An arginine on a loop of the PRC-barrel domain-containing protein from Sphingomonas meets aromatic side chains of a nanobody, offering both a charged tip for hydrogen bonding and a long stem for packing. The rest of the site spans strands, loops and helices.

Target sequence: MSDTPETNSLLVTARVDGLKVRSRDGDSLGQVQAFMVEKGSGRTLYAVLSLGGFLGMGKSYYPLPFELIAYDATGDDYVVTIDRRVLEGGPSWASNAPEFTQAYADRVSNYYGLSAARVDRVPLA

Starting nanobody: EVQLVESGGGLVQPGGSLRLSCAASGFTLRFYSMSWVRQAPGKGLEWIGRIFPFGGTQYNPSLKSLVTISRDNSKNTLYLQMNSLRAEDTATYYCAREHIVLVPPGGPSIISMDYWGQGTTVTVSS

Backbone model:
């Protein structure tokens, strides 16, 4: 059982260490657990964020489209650029990471108002 | 207080180019998705495109070859470069800050604009 999605036929999962994540308001939220990279293009499509809880307990993992995360060189950290309530209501898991099929990736992107892997047009309505 | 102020509009000849600016204050521009939208006289709003916090862009397909959105994070300023302008590009041009609106479970989030600038007018005329 893994808390991080496995590399599959579509995506490479690149586990990372020491990458801190905060809100736009400056509140510490947690860390980036992994980036998920599309095999065909090399584009980073998602960041898997680990948020909350005691160390090793109570954590939840949130896949966030890479468009919605920003690197801040001043603080050498990442900023979640959406409301925390939107993030907390989205797809997540506590212990059993999902397989990142195209259907799951679409569900994540659709929740955030974005099309998975095809984000060159997003309807405003 | 959040403010967006567009500038750079004016009279331009057909075939010409123009760069519009949107100065943002009261928030850090690169931590938000930002849009450009225009409204021609007597018409509704037309979405031009957006820039994501990461820096990637997305454009209205009908305008994609004519426009480029960029930003200068050190100046907290958003730009719209327009080329090969035509009379039908005559409009008031607005920048807007996007936010994701929470939706009921099972439905997709809706992208809305919570702050708009006053607009800058571009007239394309011989």
């Amino acid at each position: 059982m893994s808390d991080t999605p496995e590399t599959n036929s579509l995506l490479v999962t690149a586990r990372v260490d020491g990458l801190k994540v905060r809100s736009r308001d400056g509140d510490s939220l947690g860390q980036v657990q992994a980036f998920m990279v599309e095999k065909g293009s090399g584009r980073t499509l998602y960041a898997v964020l680990s948020l909350g809880g005691f160390l090793g307990m109570g954590k939840s993992y949130y896949p966030l489209p890479f468009e919605l995360i920003a690197y801040d060189a001043t603080g050498d950290d990442y900023v979640v650029t959406i409301d925390r309530r939107v993030l907390e209501g989205g797809p997540s898991w506590a212990s059993n990471a999902p397989e990142f099929t195209q259907a799951y990736a679409d569900r994540v992107s659709n929740y955030y108002g974005l099309s998975a892997a095809r984000v060159d047009r997003v309807p405003l309505a | 207080e959040v403010q967006l102020v567009e500038s750079g509009g004016g009279l331009v000849q057909p075939g010409g180019s123009l760069r519009l600016s949107c100065a943002a204050s009261g928030f850090t521009l690169r931590f938000y998705s930002m849009s450009w939208v225009r409204q021609a006289p007597g018409k509704g709003l037309e979405w031009i495109g957006r820039i994501f916090p990461f820096g990637g862009t997305q454009y209205n397909p009908s305008l994609k070859s004519l426009v480029t959105i960029s930003r200068d994070n050190s100046k907290n300023t958003l730009y719209l470069q327009m080329n090969s302008l035509r009379a039908e590009d005559t409009a008031t041009y607005y920048c807007a800050r996007e936010h994701i609106v929470l939706v009921p479970p099972g439905g997709p989030s809706i992208i809305s604009m919570d702050y708009w600038g006053q607009g800058t007018t571009v007239t394309v005329s011989s």

The structures, and whether each mutation helps or hurts binding, are computed predictions that no measurement has confirmed. Numbering is sequential along each chain and follows no antibody scheme.

At the start, the binder's CDR1 lies against that arginine, Arg24, and nearby target strands. CDR2 covers target Phe66, Glu67 and Thr81, while CDR3 reaches the target's helical Val86 and Tyr112.

The first variant, P53R in CDR2, is predicted to bind far worse than the start. Pro53 rests against target Thr81, whereas the arginine variant cannot be placed reliably. A long, charged chain may be a poor substitute for a compact ring that restrains the loop.

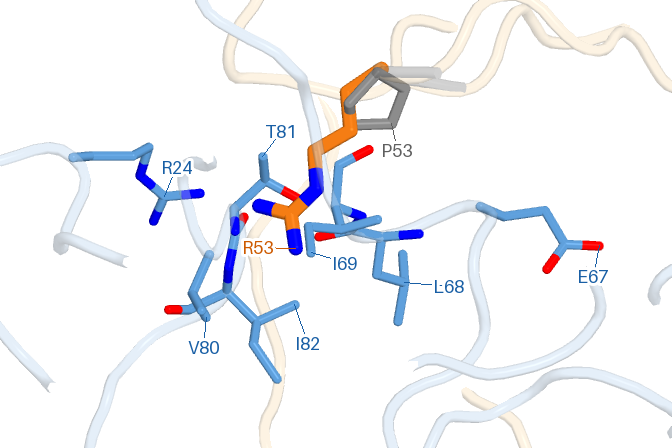
P53R laid onto the earlier pose near target Glu67, Leu68 and Thr81, with the old side chain gray, the new one orange and target residues blue. In every panel, a dashed line is a polar contact in that particular model; the text goes by what most predictions agree on, which may be fewer bonds.

In CDR3, I100W is predicted to weaken binding greatly. Ile100 sits against target Val86 and Tyr112, and with tryptophan no dependable complex emerges. Both residues are hydrophobic, so the bulk of the indole is a plausible cause.

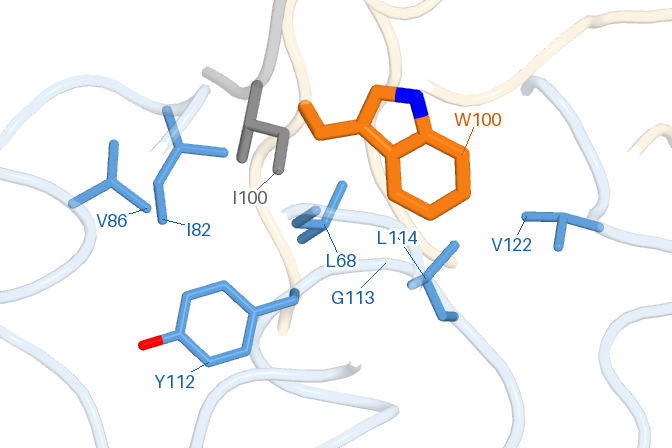
I100W laid onto the earlier pose, with target Ile82, Val86 and Tyr112.

With I100L, predicted binding is stronger, and this variant becomes the running best. The binder shifts, and leucine keeps the contact with target Tyr112 while exchanging Val86 for Ile82. Leucine has the same volume as isoleucine but branches farther from the backbone, which suggests that shape matters in this nonpolar patch.

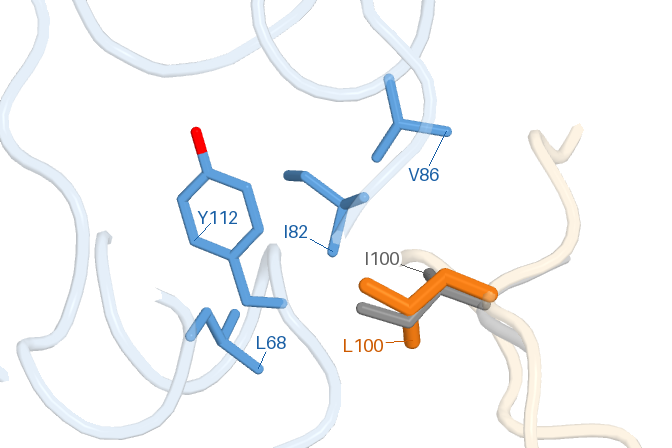
I100L among target Ile82, Val86 and Tyr112.

Added to that design, P53N makes the nanobody much less likely to bind, by the model. Proline's packing against the target gives way to an uncertain arrangement. Asparagine is small and neutral, so length and charge alone seem insufficient to explain this position's sensitivity.

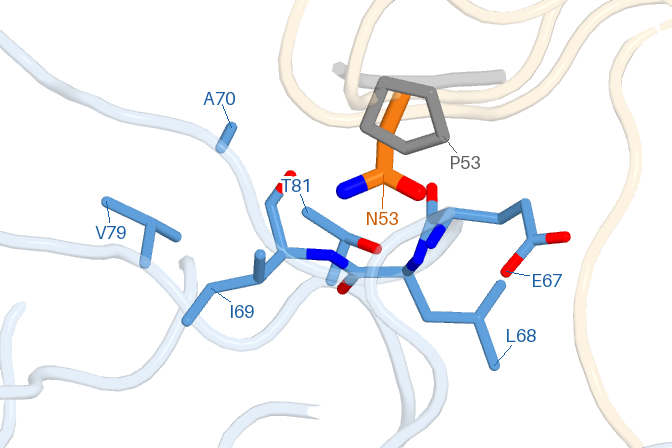
P53N laid onto the earlier pose, beside target Leu68 and Thr81.

The CDR2 variant F52L is predicted to bind far worse. In the running best, Phe52 lies against target Glu67 and Leu114, but the leucine variant has no trustworthy placement. Hydrophobicity alone appears inadequate here, and the broad, flat ring may be needed.

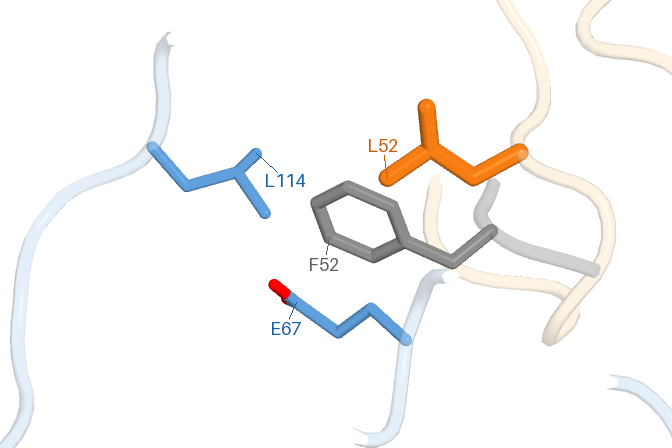
F52L with target Glu67 and Leu114.

S109P, in CDR3, is predicted to strengthen binding and joins I100L in the running best. Ser109 hydrogen-bonds to the backbone of target Tyr111 through both its main chain and its side chain. Proline can donate no hydrogen bond and instead packs against target Val86 and Tyr111. Elsewhere, binder Pro53 gains contact with target Leu68, binder Phe54 forms a backbone hydrogen bond with target Glu67, and binder Trp116 reaches target Val122. Added packing and a stiffer loop may outweigh the lost bonds.

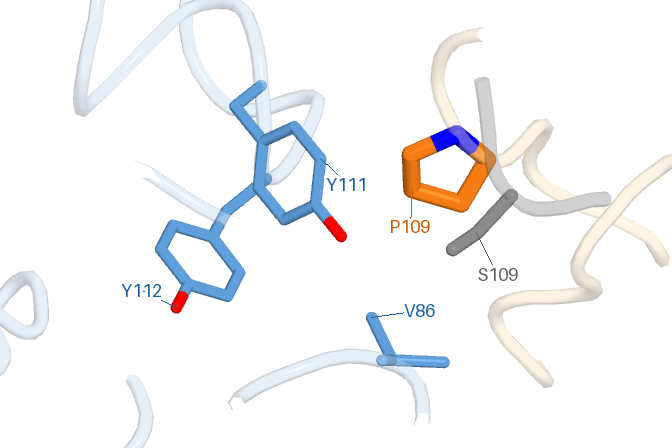
S109P beside target Val86, Tyr111 and Tyr112.

Predicted binding is much weaker with Y32Q in CDR1. Tyr32 leans on target Arg24, and the glutamine variant yields no reliable complex. A flexible amide probably cannot replace the flat surface that a ring presents to arginine.

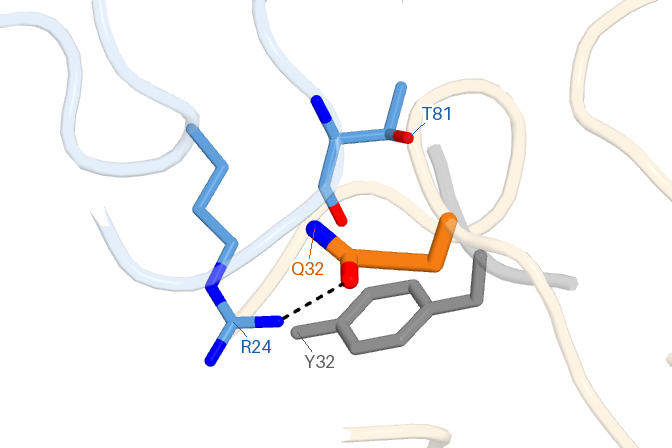
Y32Q with target Arg24 and Thr81.

The F52R variant is far less likely to bind, by the model. The nanobody adopts a different pose, and where phenylalanine packed against target Glu67 and Leu114, arginine only grazes Gly113. The nearby glutamate might seem a natural partner for a positive charge, but no salt bridge forms.

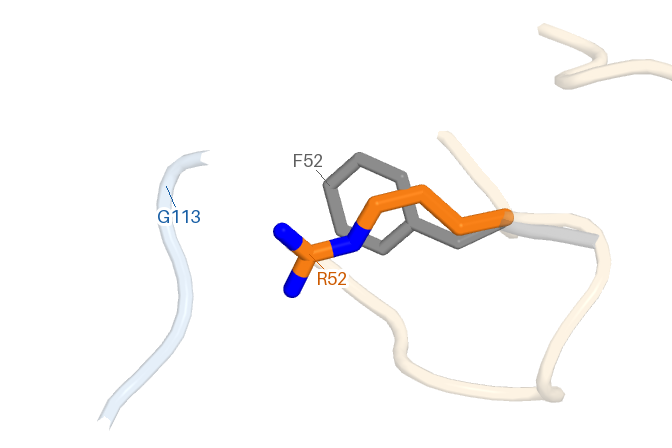
F52R near target Gly113, with the old binder laid onto the new pose.

F54N, also in CDR2, is predicted to bind better and is carried forward. Asparagine keeps phenylalanine's packing against target Phe66 and Glu67, along with the backbone hydrogen bond to Glu67. Binder Tyr32 gains a hydrogen bond to target Arg24, while binder Trp116 leaves target Val122. The local contacts do not explain the improvement, though they show that a smaller, polar residue can serve here.

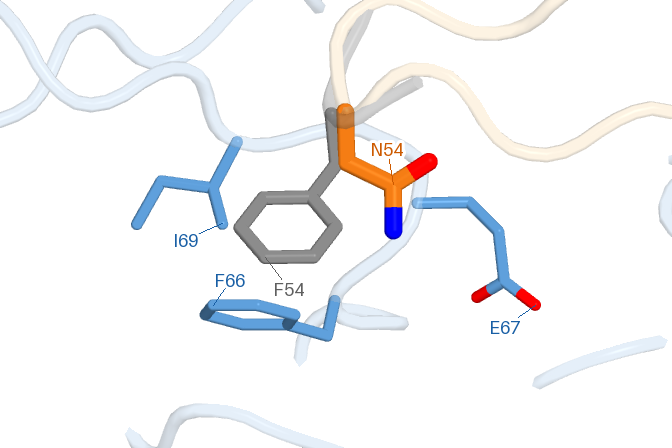
F54N beside target Phe66, Glu67 and Ile69.

Y32F leaves predicted binding about the same, so the running best keeps tyrosine. The pose shifts and the hydrogen bond to target Arg24 disappears with the hydroxyl, but the ring still packs there. Read alongside Y32Q, this suggests that the ring supplies most of the benefit.

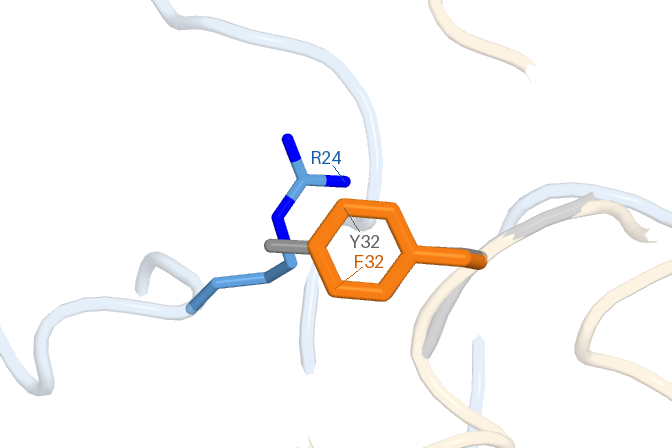
Y32F with target Arg24.

The CDR3 mutation I111T makes little difference to predicted binding and is not kept. Isoleucine rests on target Gly113, whereas threonine only brushes Gly113 and Arg118, and binder His99 gains a hydrogen bond to target Asp83. Either the lost packing matters little or the new bond offsets it.

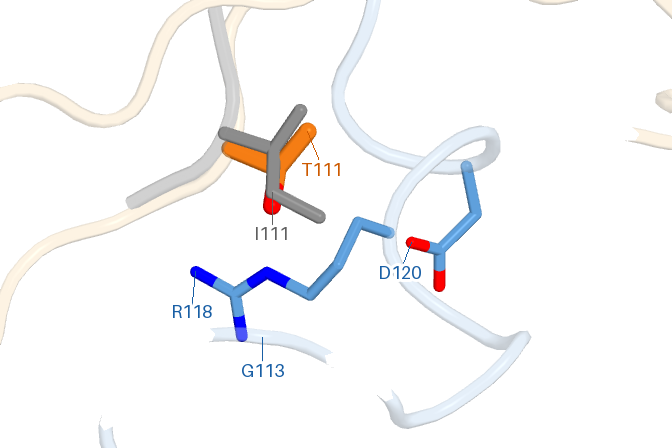
I111T near target Gly113, Arg118 and Asp120.

F52K is predicted to weaken binding sharply. Lysine gives up the packing against target Glu67 and Leu114 and finds no lasting partner. As the binder shifts, its Phe31 leaves target Arg24 and picks up Asp72, and its Tyr32 loses the hydrogen bond to Arg24. Together with the leucine and arginine variants, this suggests that the Phe52 ring helps seat the neighboring loop as well as its own.

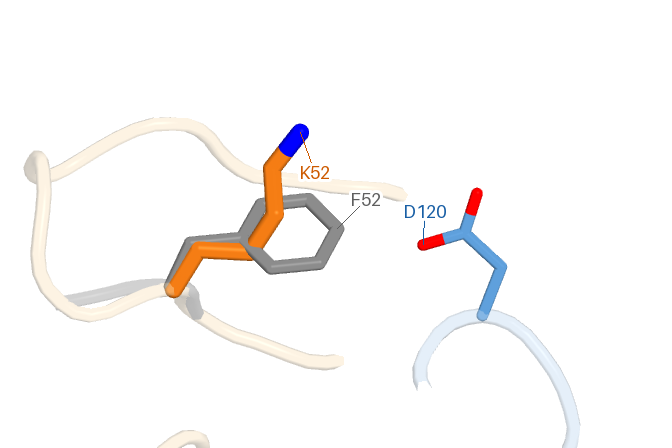
F52K and target Asp120, with the old binder laid onto the new pose.

With F31Q in CDR1, predicted binding is far weaker. Phe31 packs against target Arg24, Ala70 and Val79, and its backbone hydrogen-bonds to Arg24. The glutamine variant cannot be positioned with confidence, perhaps because a polar amide covers this largely nonpolar surface poorly.

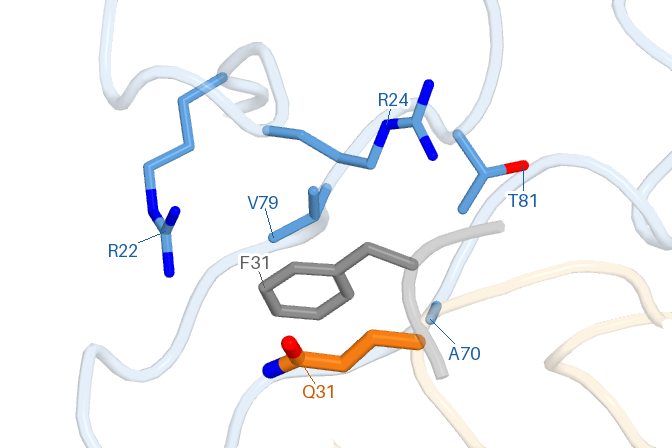
F31Q among target Arg24, Ala70 and Val79.

The P53Q variant is predicted to bind much worse. Proline packs against target Leu68 and Thr81; glutamine retains Leu68, hydrogen-bonds to Thr81 and makes a backbone hydrogen bond with Glu67. Binder Pro108 also reaches target Tyr111, but binder Phe31 loses its backbone bond to target Arg24. These contacts do not readily explain so large a decline. All the replacements at position 53 remove proline's backbone restraint, which may be the common cause.

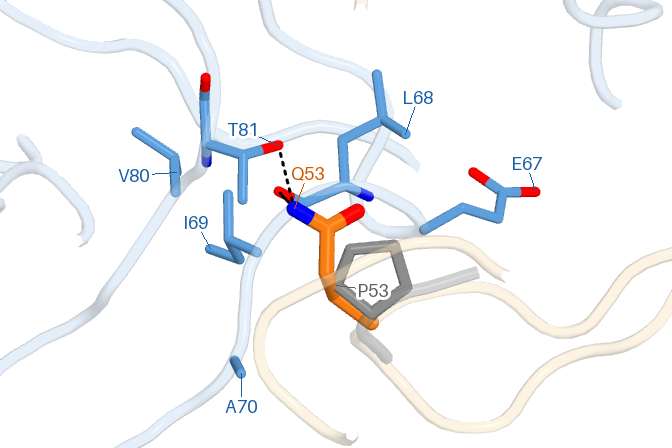
P53Q with target Glu67, Leu68 and Thr81.

Predicted binding is essentially unchanged by F31Y, and phenylalanine stays. Tyrosine reproduces the contacts with target Arg24, Ala70 and Val79, while binder His99 gains a hydrogen bond to target Asp83. As at position 32, the ring seems to matter more than a hydroxyl.

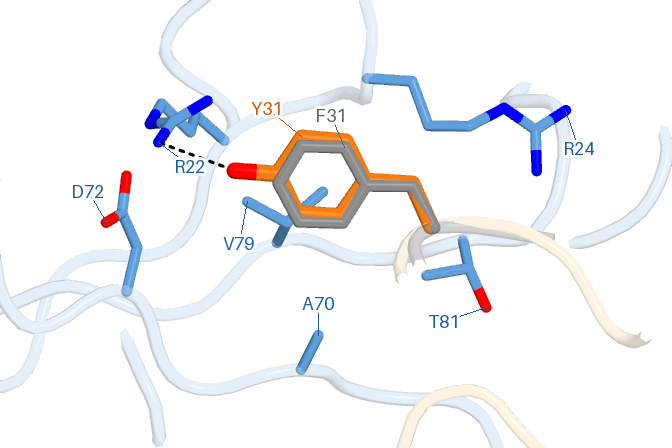
F31Y among target Arg24, Ala70 and Val79.

L100I restores the starting residue and is predicted to weaken binding, so leucine remains. In the running best, Leu100 touches target Val86 and Tyr112. Isoleucine touches these and Ile82 too, but the pose shifts and binder Tyr32 loses its hydrogen bond to target Arg24. Leucine is thus favored in both backgrounds, possibly for how it seats the whole binder, since contact with Ile82 does not track the outcome.

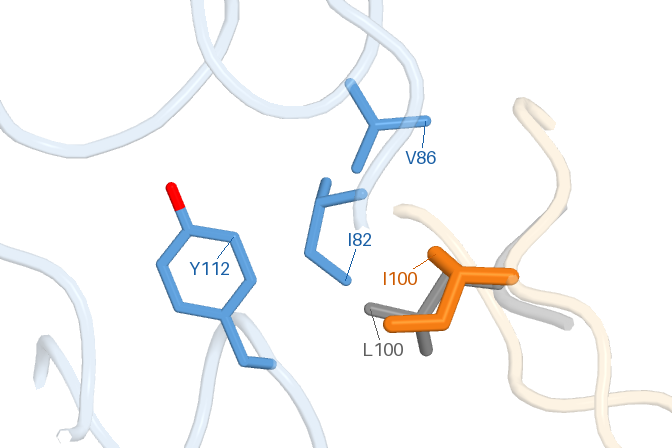
L100I with target Ile82, Val86 and Tyr112.

The best design overall combines I100L, S109P and F54N. It is predicted to bind far better than the start, and its interface is modelled with confidence.

Final sequence: EVQLVESGGGLVQPGGSLRLSCAASGFTLRFYSMSWVRQAPGKGLEWIGRIFPNGGTQYNPSLKSLVTISRDNSKNTLYLQMNSLRAEDTATYYCAREHLVLVPPGGPPIISMDYWGQGTTVTVSS

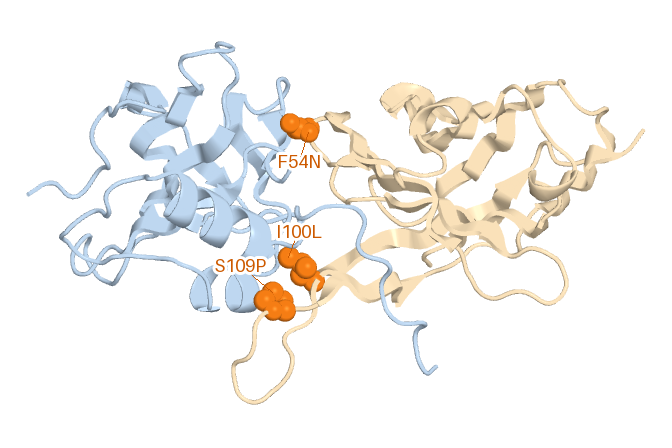
The final complex, with the target pale blue, the binder pale orange and the side chains changed by F54N, I100L and S109P as orange spheres.

Against this target, the predictions favor aromatic rings at binder positions 31 and 32, where either phenylalanine or tyrosine can pack against target Arg24. In CDR2 they favor Phe52 against target Glu67 and Leu114, Pro53 against target Leu68 and Thr81, and asparagine over phenylalanine at position 54. In CDR3 they favor modestly sized nonpolar residues on the helical surface, with Leu100 against target Val86 and Tyr112 and Pro109 against target Val86 and Tyr111. Binder position 111 tolerates threonine as well as isoleucine. The salt bridge from binder Arg30 to target Asp72 and the packing of binder Leu102 on target Arg85 and Val86 appear in both the starting and final designs, but no variant tests them.

The changes to avoid, by the model, are glutamine in place of either CDR1 ring, leucine or a positive charge at position 52, loss of the proline at 53, and a side chain as bulky as tryptophan at 100. Across these variants, predicted binding seems to depend more on side-chain shape and loop restraint than on additional hydrogen bonds.